Substitutions in a minibinder designed against putative peptidase M15

The target was putative peptidase M15, or possibly one domain of it.

Target sequence: MTYFSDDELRCQCGCGELKFDDGVRAKLDELREQMGKPLPVTSGYRCPDHPIESRKESGPGAHSTGLAVDIGVQGKDAHRLVALAILSDCPRIGINQKGGARFIHLDWDYTRPGPTIWSY

Starting minibinder sequence: RRITVNAKSEGAAEELLELLKQFFEDDRKDGLASEEAPESSYLILKKFLKKSKIPEKVMKEFDEFFNQ

Here is the predicted structure of the unmutated complex.
Amino acid sequence: MTYFSDDELRCQCGCGELKFDDGVRAKLDELREQMGKPLPVTSGYRCPDHPIESRKESGPGAHSTGLAVDIGVQGKDAHRLVALAILSDCPRIGINQKGGARFIHLDWDYTRPGPTIWSY
Amino acid sequence: RRITVNAKSEGAAEELLELLKQFFEDDRKDGLASEEAPESSYLILKKFLKKSKIPEKVMKEFDEFFNQ
Repeated sequence: MTYFSDDELRCQCGCGELKFDDGVRAKLDELREQMGKPLPVTSGYRCPDHPIESRKESGPGAHSTGLAVDIGVQGKDAHRLVALAILSDCPRIGINQKGGARFIHLDWDYTRPGPTIWSY
Repeated sequence: RRITVNAKSEGAAEELLELLKQFFEDDRKDGLASEEAPESSYLILKKFLKKSKIPEKVMKEFDEFFNQ
């Protein structure tokens, strides 16, 4: 069953583009099933011209290869999502749980350093 | 500040535990920690830690933190 629409995974800069890996989408569907509740996407694919990606001195990140997603969860939902991602061997997990715009970053970009977990 | 953890090394398990403790404490201070303890995340993480063959000392510390 597919839980994540193209619209919510689409680049939010205004370009209308979506390049999102089918294998990662399947992994997200598995995590969604294990969670047993909706996982709000705050960011999916980011094109190279996206303001966040274009500022990176080392070049576009894993969102630009369609391997990454930011999930807008906090509290016990963030704890459980991180634990499930770890158990399923998600290689790269970013924890942004300070301040107002809280999310968990997940990416399956094996060309980057990993496995790793970080906190912003 | 970025805390980077290699999830398959012995030292990484200790750093992961510290990051998770900060997780729970920060959420409690912000009033986001709900009535339910992190029991499901404890069981999930315990399954992962057993799979990763971490030192018994670290597993014991993990159990003590989540069972207080």

All structures and outcomes were computed rather than measured, with each effect derived by comparing predicted complexes.

1. In a word, the predicted effect of L19T with L45F was unfavourable. The substitutions put a small polar residue in the binder's first helix and an aromatic ring in its second. Neither the starting design nor the mutant could be placed reliably on the target, so contacts offered no explanation.

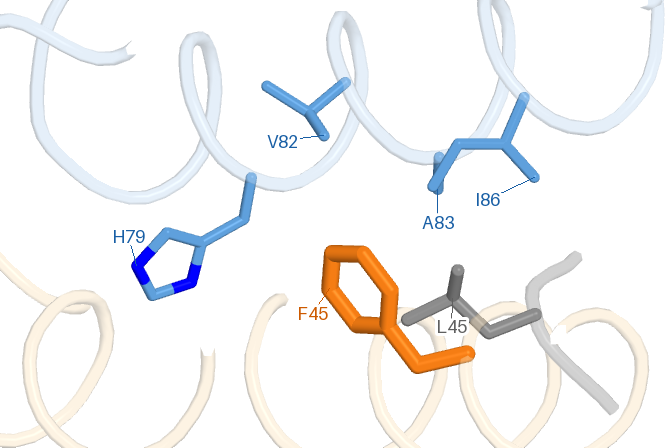
L45F near target H79, V82, A83 and I86, with the old side chain in gray, the new one in orange and target residues in blue. Only one of the repeated predictions is pictured each time, with dashes for its possible hydrogen bonds; a bond that most other predictions lack is treated as absent in the text.

2. N6I and F23R were introduced together, and predicted binding declined. The binder's strand gained a hydrophobic side chain, while its first helix exchanged an aromatic ring for a positive charge. The binding mode remained uncertain, and both substitutions were dropped.

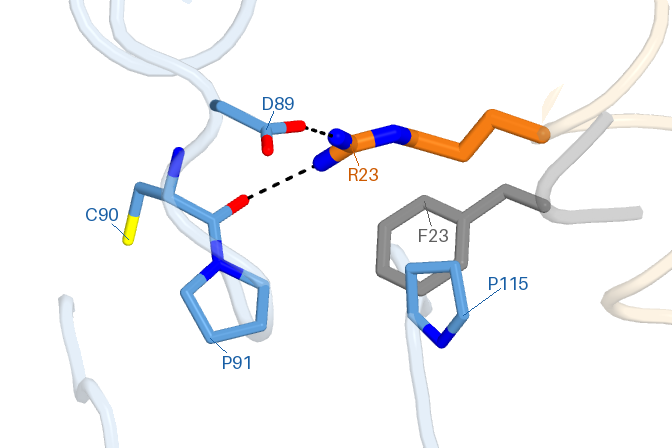
F23R near target D89, C90, P91 and P115, with the old binder laid onto the new pose.

3. After F23Y and I44Q, the binder showed a loss in predicted affinity relative to the running best, still the starting design. Each substitution added polarity to a hydrophobic position, one in each helix, but there was no dependable pose in which to trace the consequences.

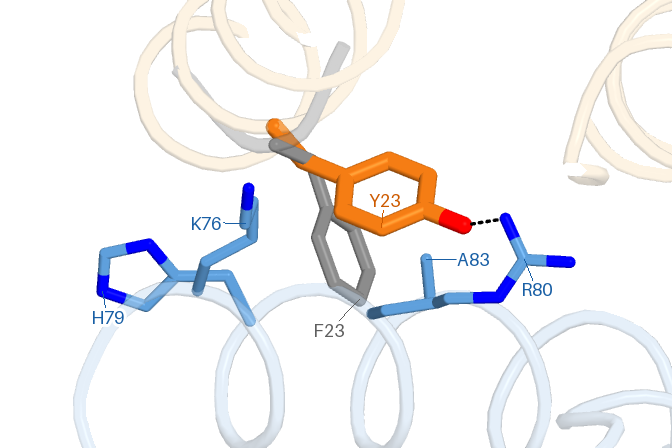
F23Y near target K76, H79, R80 and A83, with the old binder laid onto the new pose.

4. According to the prediction, I3R with L32T made the binder worse at holding the target. Aliphatic side chains in the strand and in the loop between the helices gave way to charged and polar ones, respectively. Again the complex was too uncertain to interpret, and the starting design was retained.

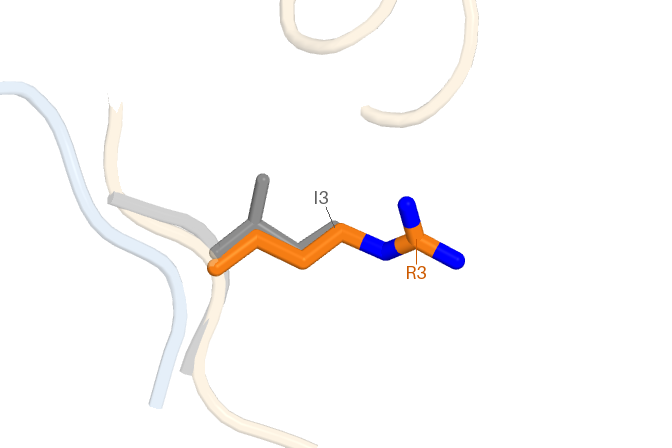
I3R, with no target residue close enough to be drawn.

5. In the D27N mutant, predicted recognition of the target was better, and a well-defined pose emerged. From the binder's first helix, N27 lay against target G75 and Q97 and formed hydrogen bonds with the G75 backbone and with H79, Q97 and R102. An amide can both donate and accept hydrogen bonds, whereas a carboxylate only accepts them and is costly to bury, which may explain why this site preferred asparagine. D27N became the running best.

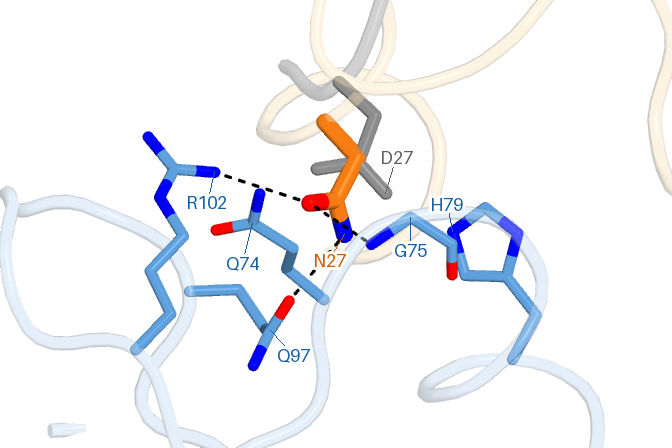
D27N among target Q74, G75, H79, Q97 and R102.

6. After F23Y and L32E, the binder was expected to bind far more loosely, and its pose became uncertain. Binder F23 had occupied a largely hydrophobic pocket formed by target A78, H79, V82, I95, Q97 and I104, while L32 had rested against target Q74 and R102. A buried hydroxyl or the loss of the leucine's nonpolar surface could have been responsible. Neither substitution was kept.

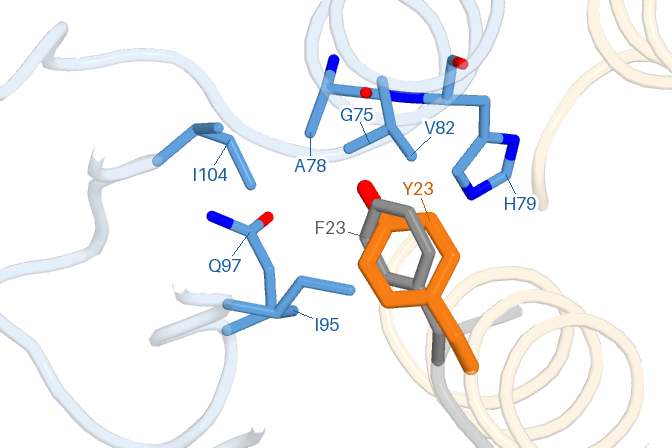
F23Y among target G75, A78, H79, V82, I95, Q97 and I104.

7. The computed verdict on Q22Y with F48L was strongly negative. Binder Q22, in the first helix, had only grazed target K98, and F48, in the second, had packed against target I86. The mutant had no reliable pose. Leucine may have covered the hydrophobic patch less well, although the bulky tyrosine could also have contributed. The running best stood.

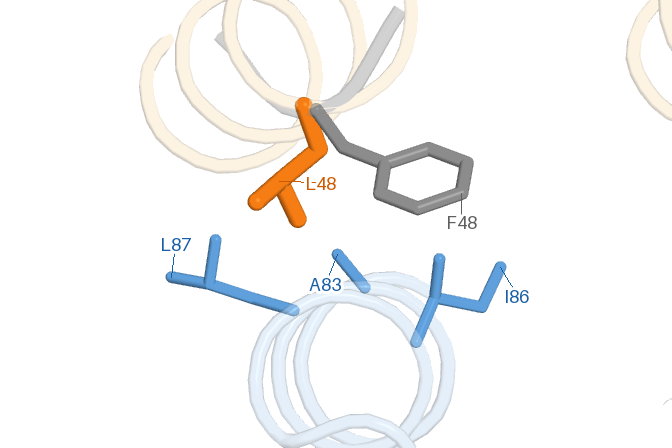
F48L near target A83, I86 and L87, with the mutant laid onto the earlier design's pose.

8. The binder next received D30Y and S34D, and the outcome was a decline in predicted binding. D30, in the first helix, had formed a salt bridge with target R102, which tyrosine could not reproduce. The loop residue S34 had made only slight contact with target K76. Losing the charge pair was a plausible cause, but the mutant's placement was too uncertain to confirm it, and both substitutions were discarded.

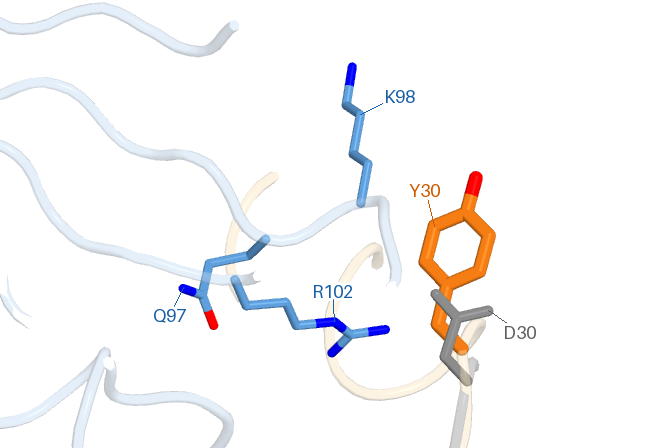
D30Y near target Q97, K98 and R102.

9. R2H and F48W brought a large gain in predicted affinity over the running best. Binder R2 had packed against target W118, but close to the like charge of target R92. The mostly neutral H2 kept the W118 contact, added target T116 and presumably eased the repulsion. In the second helix, W48 reached target L87 as well as I86, as might be expected of a larger ring on a hydrophobic surface. Binder L45, K47 and K51 also gained contacts with these two residues, while binder S41 lost a hydrogen bond to the target R80 backbone. The credit could not be divided, and both substitutions were carried forward.

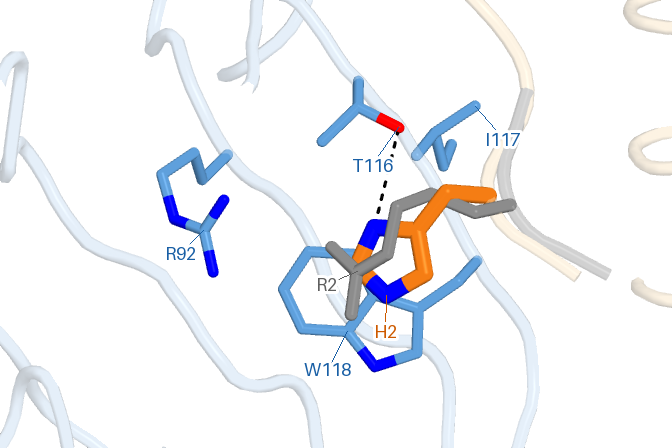
R2H near target R92, T116, I117 and W118.

10. In the model, H2Y with N27H left the binder much less able to hold the target, and without a well-defined pose. Binder H2 had lain against target T116 and W118, and N27 had hydrogen-bonded to target G75, H79, Q97 and R102. An imidazole ring may have been too bulky to reproduce that network, though the tyrosine's share was unknown. The pair was rejected.

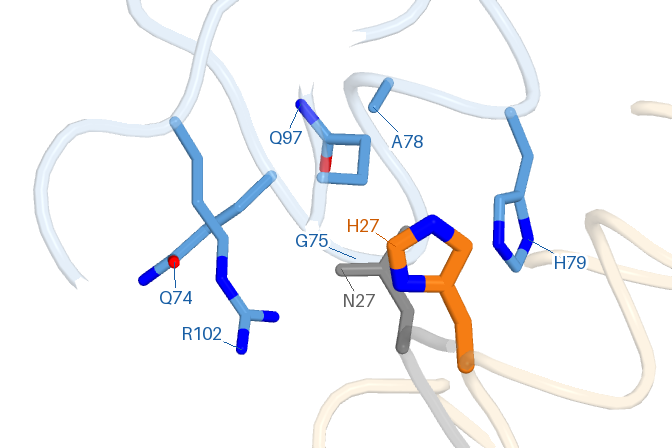
N27H among target Q74, G75, A78, H79, Q97 and R102.

11. In the mutant carrying R1I and D26E, predicted recognition was far poorer. The binder's terminal R1 had only brushed target I117, W118 and S119. D26, in the first helix, had made a salt bridge with target K98 and a backbone hydrogen bond to target R102. Glutamate preserved the charge, so its extra length may have mattered, but the pose was unreliable and R1I could not be excluded. Neither was retained.

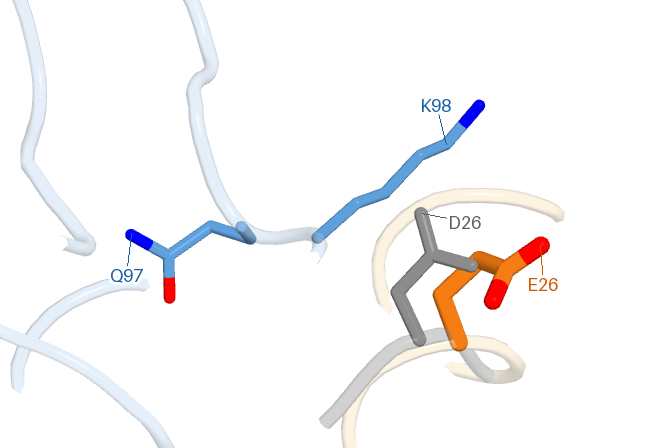
D26E near target Q97 and K98.

12. After L32I alone, the binder was predicted to bind much more weakly. Like leucine, isoleucine packed against target Q74 and R102, and the differences lay elsewhere. Binder D26 kept only a packing contact with target K98 in place of its salt bridge, F23 lost target I104, and H2 lost target T116. Branching nearer the backbone may have altered the loop and shifted the neighbouring helix. Leucine was kept.

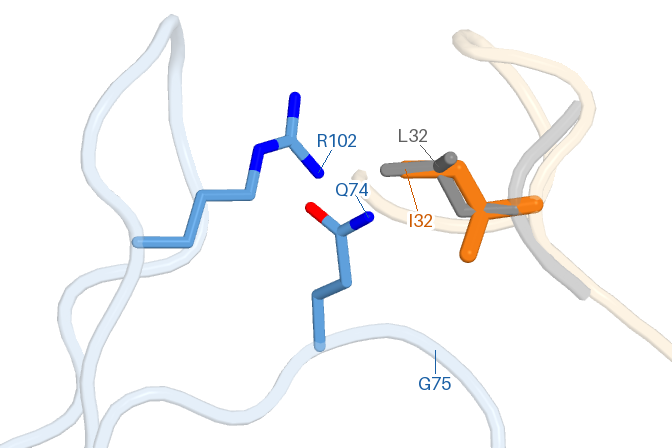
L32I near target Q74, G75 and R102.

13. Put briefly, S40L was strongly detrimental in the prediction. This position in the binder's second helix made only marginal contact with target R80 as either serine or leucine, and binder I44 lost its packing against target L84. The larger side chain may have disturbed the seating of the helix, although so small a change in contacts did not fully explain the loss. Serine was retained.

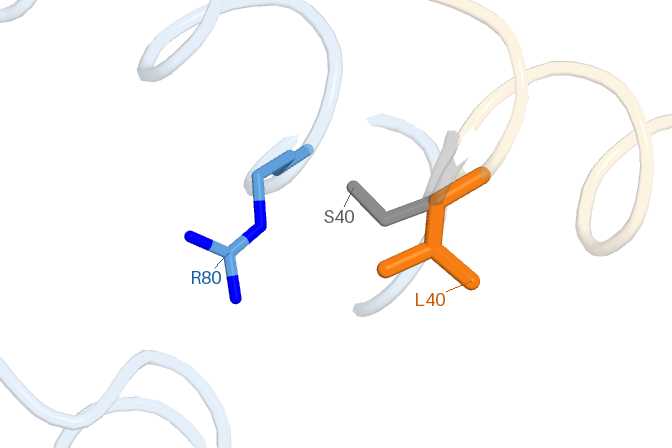
S40L beside target R80.

14. F24Y and Y42R were then applied, and predicted binding improved greatly. In the first helix, F24 had packed against target H79, which Y24 scarcely reached. Position 42, in the second helix, had no persistent target contact before or after. The pose shifted, however: binder R1, H2 and I3 gained hydrogen bonds to target S119, while H2 lost its contact with target T116 and I3 its hydrogen bonds to T116 and I117. The benefit therefore seemed indirect, perhaps arising from the new strand pairing, and could not be assigned to either substitution. This mutant became the running best.

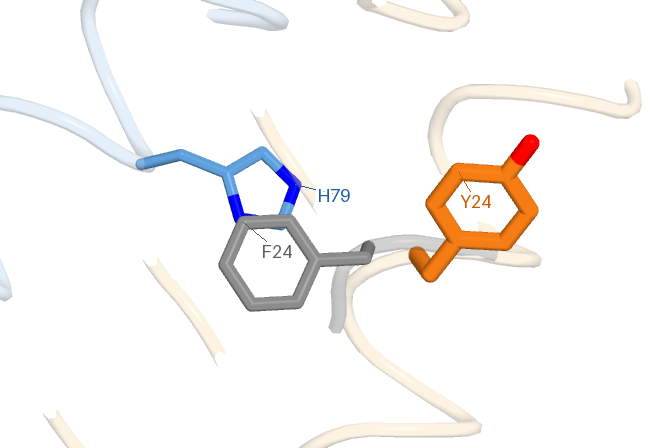
F24Y beside target H79.

15. With L19W and K47E, computed affinity fell far below that of the running best. Binder L19 had packed against target I117 and W118, whereas W19 reached I95 and I117 but not W118. In the second helix, E47 gave up the lysine's slight contact with target I86 and L87. Binder R1, H2 and N6 also lost contacts with target S119, W118 and T116, respectively, suggesting that the indole may have crowded the paired strands. Both substitutions were dropped.

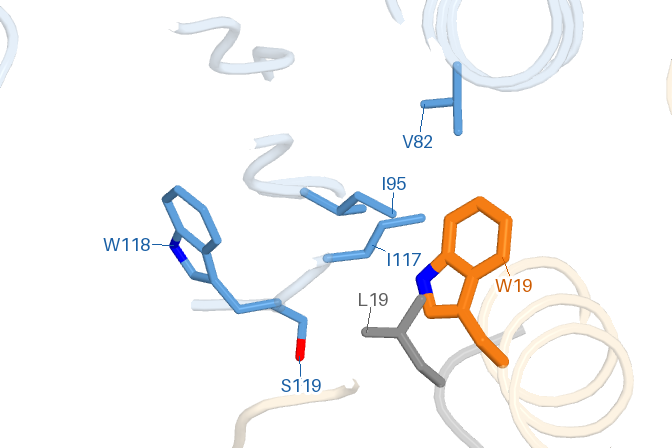
L19W among target V82, I95, I117, W118 and S119.

16. According to the prediction, F23L with L43I greatly weakened the binder's hold. L23 retained target H79, I95 and Q97 but no longer reached A78 or V82. In the second helix, L43 had packed against target A83 and L87, while I43 made no lasting contact. Binder K47 gained packing on L87, but the binder's N-terminal segment lost contacts with target W118 and S119. Both replacements were hydrophobic, so size and shape probably mattered. The running best was unchanged.

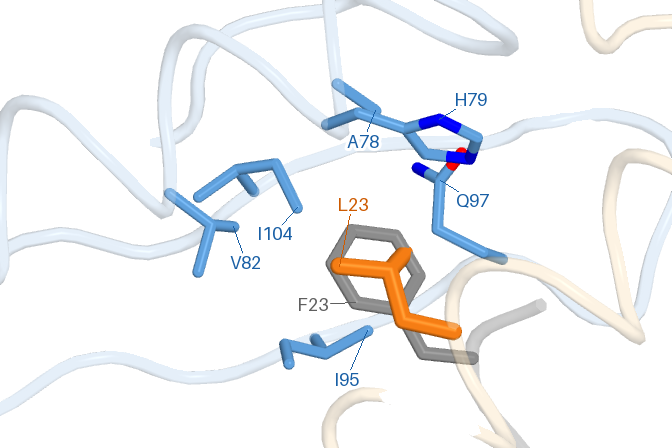
F23L among target A78, H79, V82, I95, Q97 and I104.

17. The L16D and S34K mutant was modelled as recognising the target far less well, and it could not be placed with confidence. Binder L16 had lightly touched target I117, and S34 had packed against target K76. Aspartate may have destabilised the first helix, and lysine may have been repelled by K76, but the two effects were not separated. Neither substitution was carried forward.

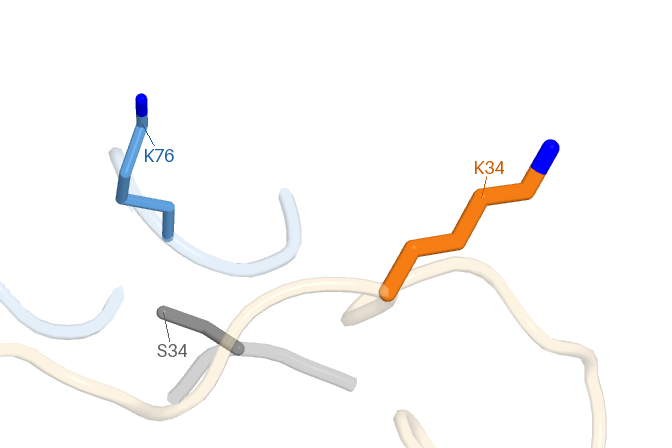
S34K beside target K76, with the mutant laid onto the earlier design's pose.

18. After F23T and S40K, much looser binding was expected. Binder T23 kept only target I95 and Q97, losing A78, H79 and V82, and probably left the pocket underfilled. Binder S40 had packed against target H79 in the current pose, whereas K40 merely grazed the like-charged target R80. Binder H2 and V5 gained contacts, but R1 and I3 lost hydrogen bonds to target S119, and N6 lost target T116. The pair was discarded.

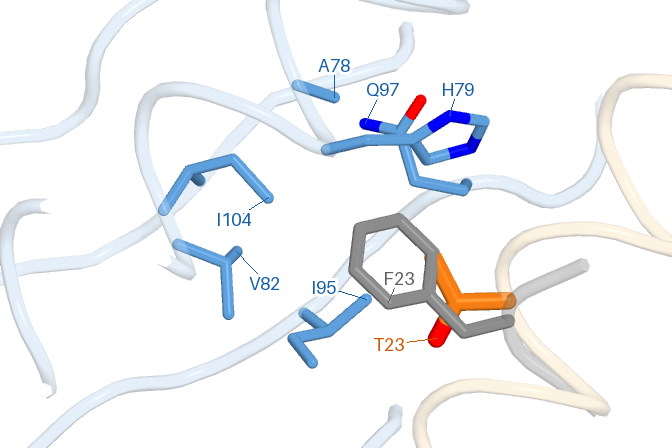
F23T among target A78, H79, V82, I95, Q97 and I104.

19. In sum, V5T with Y24E was markedly unfavourable for predicted binding. In the binder's strand, T5 preserved valine's backbone pairing and packing with target I117 and added a backbone hydrogen bond to target T116. E24, like Y24, hardly touched target H79. Although binder K47 gained packing on target L87, R1, N6 and Q22 lost contacts with target S119, T116 and K98, respectively. The local contacts did not explain the decline, though a hydroxyl beside I117 or the loss of a ring supporting the binder's fold might have contributed. Neither substitution was kept.

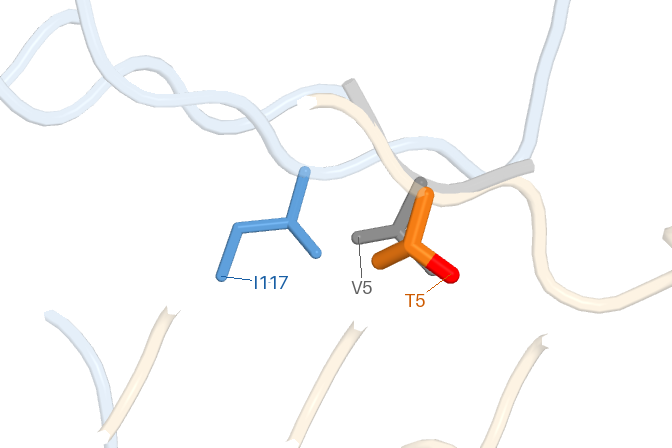
V5T beside target I117.

The best design overall was mutant 14, which carried R2H, F24Y, D27N, Y42R and F48W. It was predicted to bind far better than the starting design, and its interface was modelled with confidence.

Final minibinder sequence: RHITVNAKSEGAAEELLELLKQFYEDNRKDGLASEEAPESSRLILKKWLKKSKIPEKVMKEFDEFFNQ

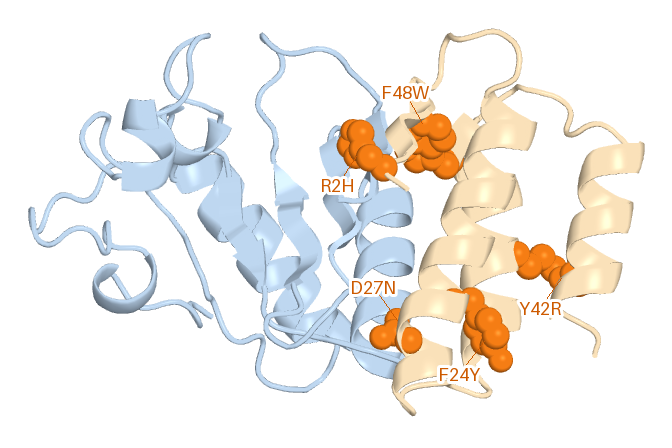
The final complex, with the target in pale blue, the binder in pale orange and side chains that differ from the start as orange spheres.

The predictions favoured a binder that paired a strand with the target and laid two helices alongside it. Binder residues 1 to 7 ran along target P115 to S119, held largely by backbone hydrogen bonds, with V5 and the helical L19 covering target I117. At position 2, histidine appeared preferable to an arginine near target R92. The first helix placed F23 in the pocket of target A78, H79, V82, I95 and Q97, and every mutant that replaced this phenylalanine fared worse, although each carried a second substitution.

Beside that pocket, the models favoured a small neutral amide at binder position 27 to bond with target G75, Q97 and R102, the only gain traced to a single substitution. Aspartates at 26 and 30 paired with target K98 and R102, and leucine at 32 lay against target Q74 and R102. The second helix covered target V82, A83, I86 and L87 with L43, I44 and a large aromatic ring at 48, flanked by salt bridges from binder E36 to target R80 and from binder K50 to target D89. Y24 and R42 were favoured as a pair despite making little direct contact.

The clearest things to avoid, according to the predictions, were isoleucine at 32 and leucine at 40, each costly on its own. Paired substitutions argued more tentatively against bulkier side chains at 19 and 27, smaller or more polar ones at 23, replacement of either aspartate, and lysine facing target K76 or R80.